# Mutational analysis of a minibinder against a flavin reductase-like protein

The starting design was a 72-residue minibinder that set one helix and part of a β-sheet against its target, a flavin reductase-like, FMN-binding protein from Actinomycetes.

Target sequence: MCGRWATGVAVVTGRDTDGSPLGMAVNSFTSLSLTPPLILFCPGLSSSTWPGIRATGRFAVNILGAEQAALAGAFARSGGPKFDGVELDSLPDGLPALRGAIARLVCDIEEIHPGGDHEIVVGRVTHTVQDERPPLLFYRGRTSPMTSS

Starting binder: SDEYRVEIEEYRLDRKTMSPKQIRKAIIGYVKDFMERSSKEDPDYEPVMDYINVYEEGDYTRVKLLRVYRRR

Along binder helix 1, R24 and I27 lay against target L32, I28 against H113, and V31 and K32 against I120. Farther along, binder M35 and E36 met the target surface around G115, and loop residue S38 hydrogen-bonded to target D117. Binder strand 2 reached target F138 through M49 and Y51, and target T30 through I52 and V54. From strand 3, K64 and L66 rested on target W5.

All structures and all effects on binding were computed, not measured. Each variant was compared with the parent sequence, the best design up to that point.

## 1. D50S

D50S was predicted to leave binding about the same. In binder strand 2, the aspartate had grazed target N27 and H118, while serine grazed N27 and S28 in a shifted pose. The negative charge apparently contributed little, and the parent sequence was retained.

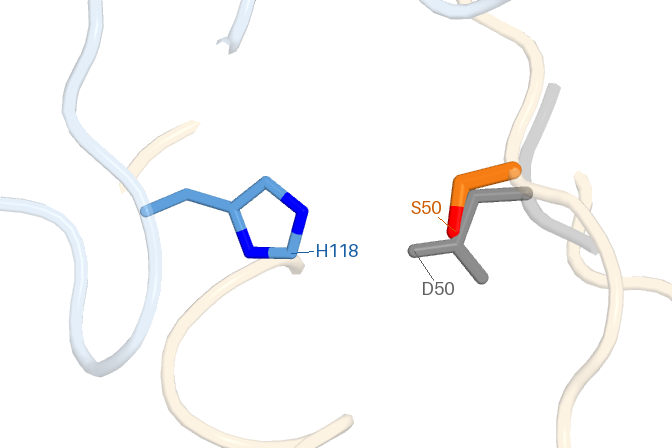
D50S beside target H118, with the old side chain in gray, the new one in orange and target residues in blue. Throughout, dashed lines are the polar contacts of just the one model drawn; the text counts only contacts that most of the models share.

## 2. K32H + Y51F + L65A

K32H + Y51F + L65A was a poorer predicted binder and was dropped. It could not be placed reliably on the target. Binder K32 had contacted target I120, binder Y51 had contacted target T7 and F138, and L65 had no lasting contact. Replacing the lysine, removing the tyrosine hydroxyl or shrinking the leucine could each have contributed.

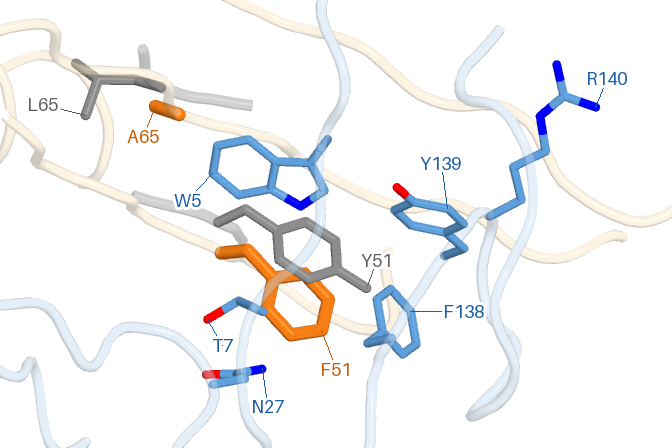
Y51F and L65A, shown with target W5, T7, N27 and F138.

## 3. V31D

V31D was expected to reduce affinity and was discarded. The helix 1 valine had nestled against target L40 and I120, whereas the variant had no dependable binding geometry. Burying a carboxylate against these hydrocarbon side chains would probably cost hydration with no compensating partner.

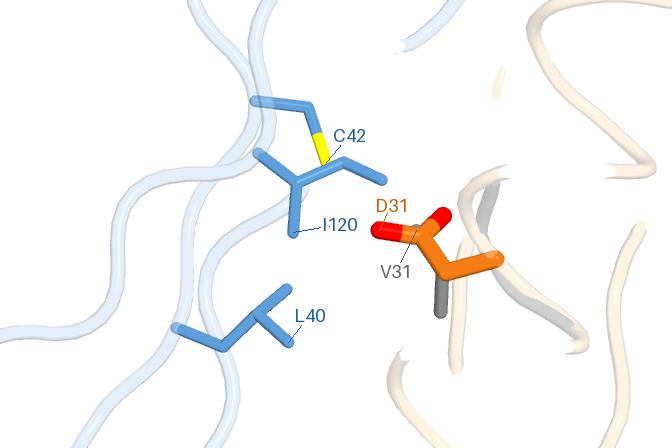
V31D laid onto the earlier design's pose, near target L40, C42 and I120.

## 4. V6Q + V31Y

V6Q + V31Y also ranked lower, with an uncertain pose, and was not kept. Binder V6, in strand 1, had no persistent target contact. Tyrosine may have been too bulky for the space V31 occupied beside target L40 and I120, although neither mutation was tested alone.

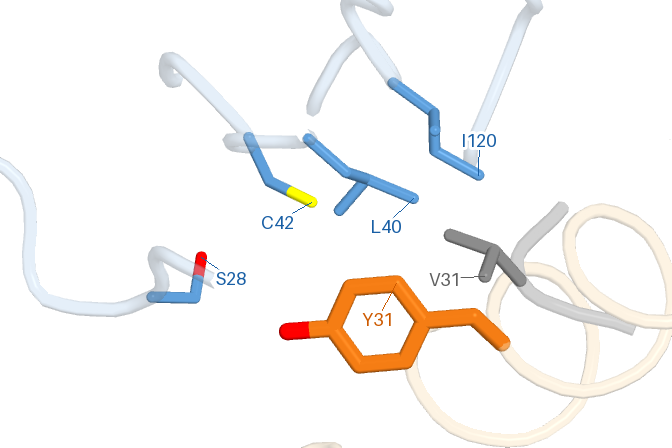
V31Y near target S28, L40, C42 and I120.

## 5. I8M + E36P

I8M + E36P made no appreciable difference to predicted binding and was not adopted. Binder position 8 stayed clear of the target, and P36 met target G115 and G116 as glutamate had, though binder Y51 lost target F138. Proline may have been tolerated because position 36 lies near the end of the helix.

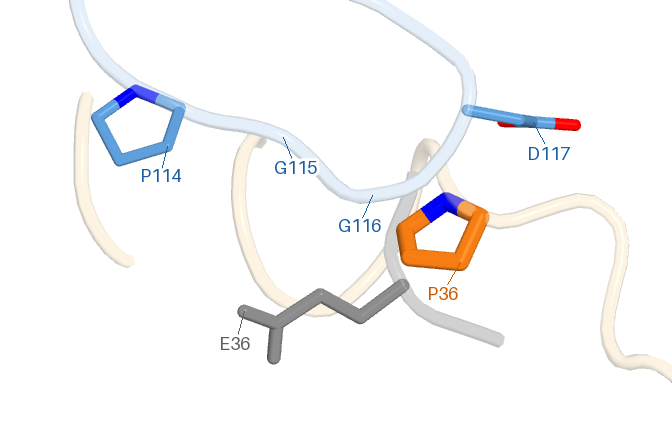
E36P beside the target loop from P114 to D117.

## 6. V54L

V54L ranked level with the parent sequence, which stayed in place. The longer strand 2 side chain kept its contact with target T30 and also reached L32. As the pose shifted, binder V68 met target W5, but these additions brought no predicted benefit.

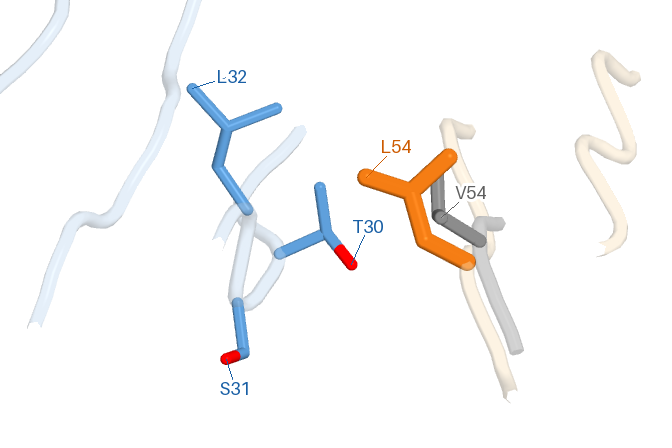
V54L alongside target T30, S31 and L32.

## 7. I27H + S39A + L65M

I27H + S39A + L65M was predicted to impair binding and was rejected. Its position on the target was poorly defined. Binder I27 had lain against target L32, S39 had only brushed target D117, and L65 had no regular partner. A polar imidazole may suit the leucine surface poorly, but its effect was not isolated.

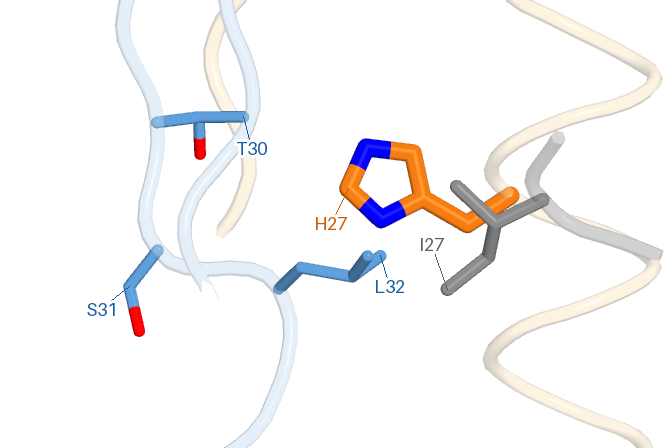
I27H near target T30, S31 and L32.

## 8. V31I

V31I was expected to preserve affinity and was not carried forward. Isoleucine contacted target L40 and I120 just as valine had, with a shift in pose. Together with the aspartate and tyrosine variants, this suggested a preference for a moderately sized aliphatic side chain.

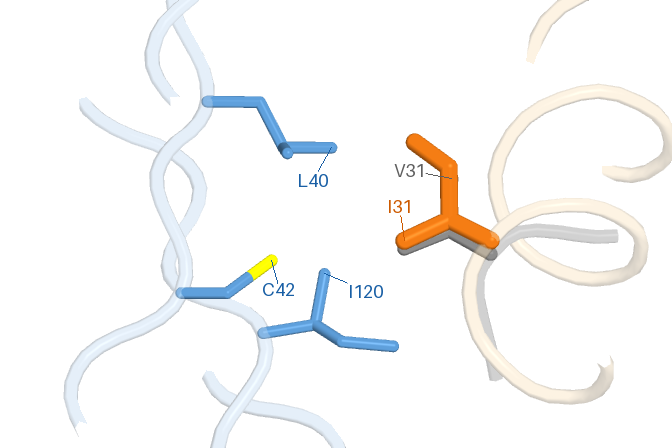
V31I facing target L40, C42 and I120.

## 9. Y4D

Y4D was predicted to bind far better and became the parent sequence. The strand 1 tyrosine had only skimmed target R140, and aspartate made no sustained contact. The pose shifted, bringing binder V6 against target C2 and binder S39 against target D117. A negative charge may complement the region around target R140 and R142, but the contacts alone did not explain so large a gain.

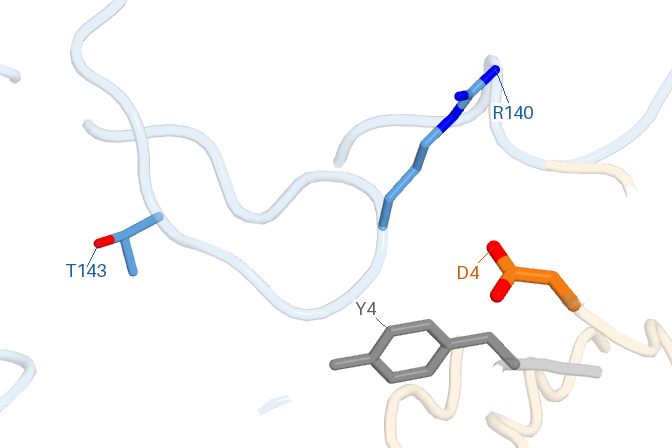
Y4D near target R140 and T143.

## 10. R70I

R70I left predicted affinity essentially unchanged and was not retained. It removed a positive charge in binder strand 3 close to target R142, and the isoleucine lightly touched target R140. Binder R24 gained a salt bridge to target E111 and binder M49 met target F138, while the new V6 and S39 contacts disappeared. Any relief of repulsion thus brought no net advantage.

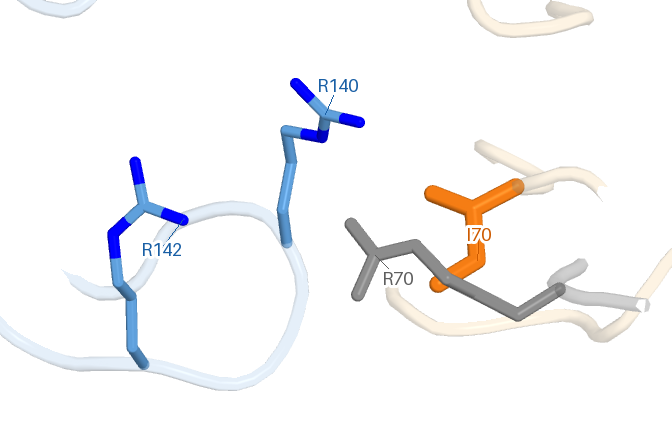
R70I near target R140 and R142.

## 11. I28V + S39R + N53I

I28V + S39R + N53I was predicted to bind worse and was set aside. Binder I28 had spanned target H113 and V122, but the shorter valine reached only H113. R39 merely brushed target D117, against which serine had sat closely. In the shifted pose, binder I53 traded a faint contact with target T30 for packing against Y139, and binder M49 met target N27. The lost contacts may have outweighed the new ones, though no single mutation could be blamed.

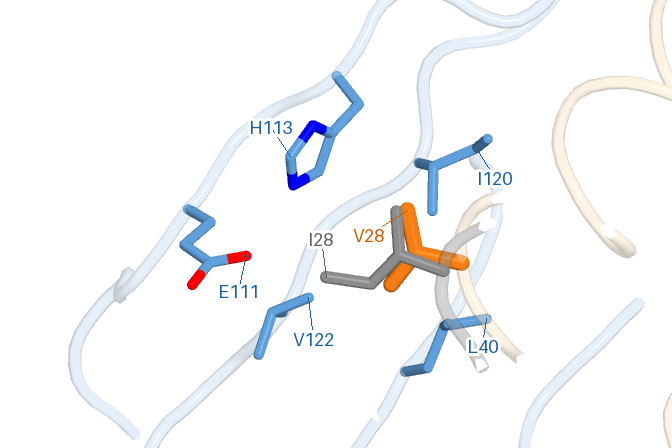
I28V among target L40, E111, H113, I120 and V122.

## 12. V54Y + L65F

V54Y + L65F ranked far lower and was discarded, with no trustworthy placement on the target. The backbone of binder V54 had hydrogen-bonded to target T30, whereas L65 had no stable contact. Tyrosine can form the same backbone bond, so any disruption there would more likely have come from its bulky ring.

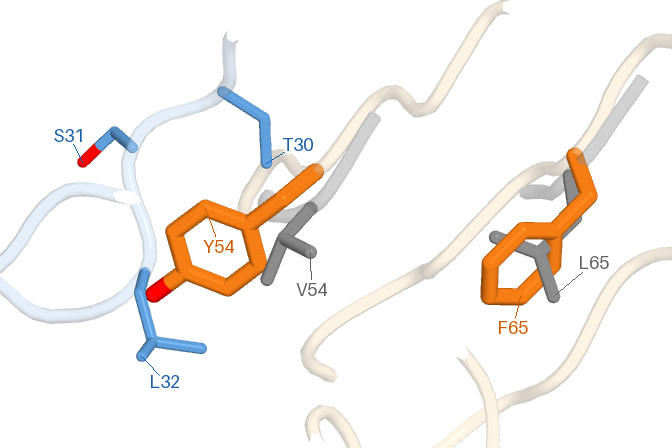
V54Y and L65F, shown with target T30, S31 and L32.

## 13. L65F

Alone, L65F was neutral for predicted binding and was not adopted. Neither side chain at this strand 3 position engaged the target, although binder V6 lost target C2. This implicated V54Y, alone or in combination, in the preceding large decline: position 54 had accommodated leucine but apparently not tyrosine.

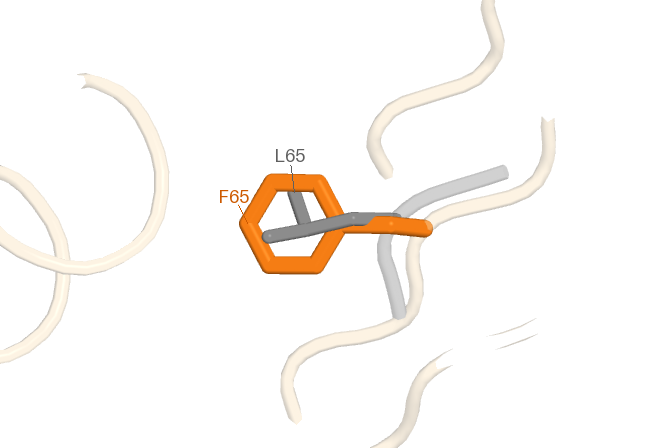
L65F, with no target residue close enough to be drawn.

## 14. K32D

K32D was expected to reduce affinity sharply and was rejected. Binder K32 had lain against target I120, and the variant could not be positioned with any certainty. Lysine offers a long hydrocarbon stem and can keep its charge in solvent. Aspartate is short and less favorable in a helix, and it may have brought its charge too near the nonpolar surface.

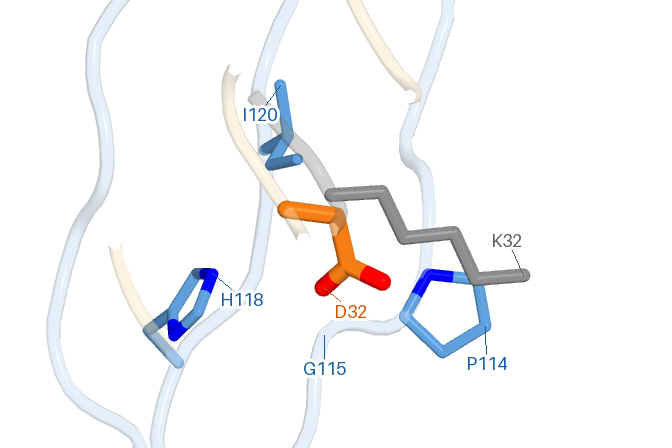
K32D near target P114, G115, H118 and I120.

## 15. I8F + M35L

I8F + M35L was predicted to improve binding and replaced the parent sequence. Binder F8 reached target W5, which isoleucine had not. L35 kept methionine's contacts with target C42, G115 and H118 and added I120. As the pose moved, binder R24 formed a salt bridge with target E111, while binder V6, V31 and K32 lost target C2, L40 and I120, respectively. Aromatic packing and a closer aliphatic fit were both plausible causes, but were not separated.

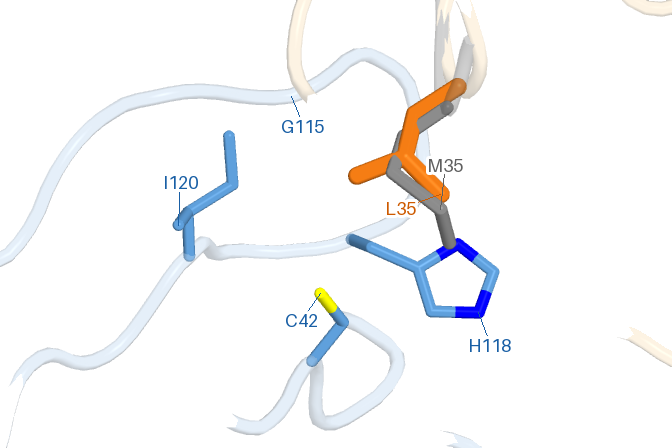
M35L among target C42, G115, H118 and I120.

## 16. D50N

D50N was predicted to bind about as well as the parent sequence and was not kept. Aspartate had grazed target N27, and asparagine also grazed S28 and H118. Binder M49 exchanged target Y139 for N27 and G141, binder I52 gained target T30, and the R24 salt bridge was lost. As with serine, removing this charge seemed to matter little.

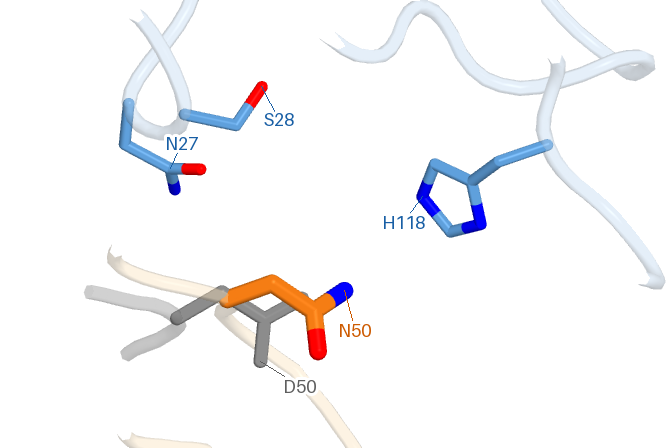
D50N near target N27, S28 and H118.

## 17. I27T

I27T neither raised nor lowered the ranking appreciably, so isoleucine stayed. Threonine maintained the helix 1 contact with target L32. Its β-branched shape and methyl group probably preserved enough of the packing despite the added hydroxyl.

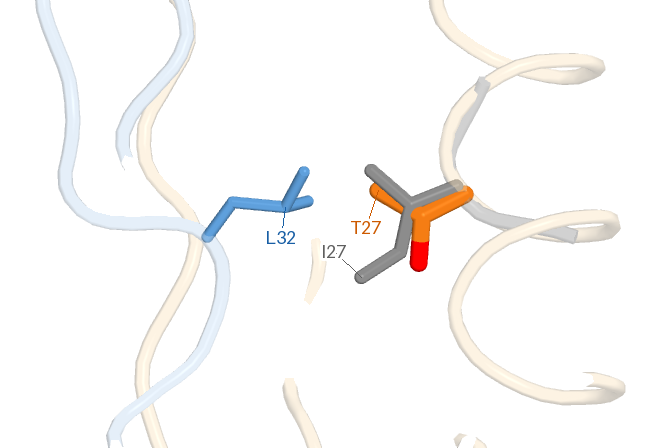
I27T against target L32.

## 18. V6E + M49G + D50N

V6E + M49G + D50N was expected to enhance affinity and became the parent sequence. Binder E6 formed a salt bridge with target R140, where valine had lacked a consistent partner. Binder M49 had rested on target Y139 and R140, whereas glycine only skimmed N27. N50 again lightly touched target N27, S28 and H118. In the shifted pose, binder Y51 exchanged target T7 for N27, binder I52 gained target T30, and the R24 salt bridge disappeared.

Since D50N alone had been neutral, the gain probably required V6E, M49G or both. Removing the methionine may have left R140 freer to pair with the glutamate.

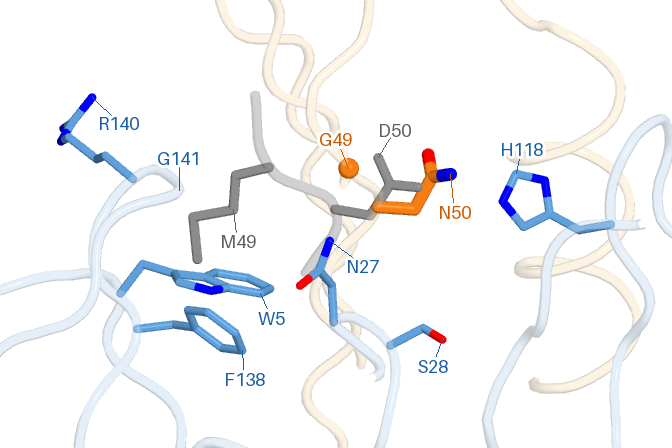
M49G and D50N, shown with target N27, S28, H118 and R140.

## 19. R37K

R37K had little effect on predicted binding and was not adopted. Neither residue at this helix 1 position held a contact with the target, and the exchange conserved the positive charge.

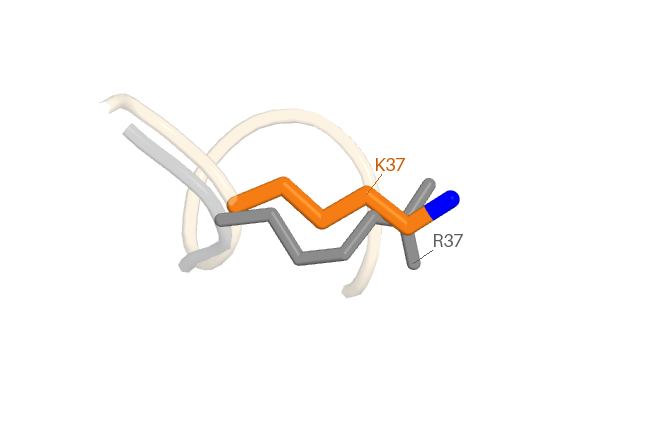
R37K, with no target residue near enough to be shown.

## Final design

The best design was variant 18, carrying Y4D + V6E + I8F + M35L + M49G + D50N. It ranked far above the starting design, and its interface was predicted with confidence.

Final binder: SDEDREEFEEYRLDRKTMSPKQIRKAIIGYVKDFLERSSKEDPDYEPVGNYINVYEEGDYTRVKLLRVYRRR

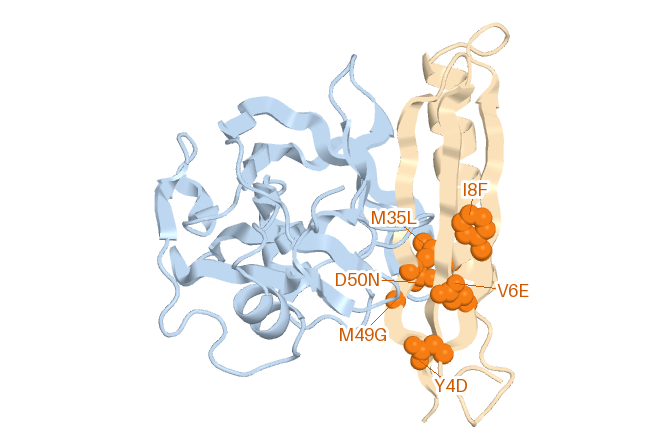
The final complex, with the target in pale blue, the binder in pale orange and side chains that differ from the start as orange spheres.

## What the target favors

The predictions favor a largely nonpolar helix face: binder R24 and I27 against target L32, I28 against H113, and V31 and L35 against I120, with L35 also covering C42, G115 and H118. Position 31 suits valine or isoleucine, and position 27 accepts threonine.

On the binder sheet, they favor I52 and an aliphatic residue at 54 against target T30, with a backbone hydrogen bond from position 54. Binder F8, Y51, N53, K64 and L66 surround target W5, and Y51 also reaches N27 and F138. Acidic residues appear to suit the region near target R140. Aspartate at binder position 4 gave the clearest single predicted gain, and E6, introduced with G49 and N50, supplied a salt bridge.

The predictions argue against aspartate at binder positions 31 and 32, probably against tyrosine at 54 and, less certainly, against tyrosine at 31. Positions 37, 50, 65 and 70 tolerated the single mutations tried, and extra contacts did not by themselves ensure better predicted binding.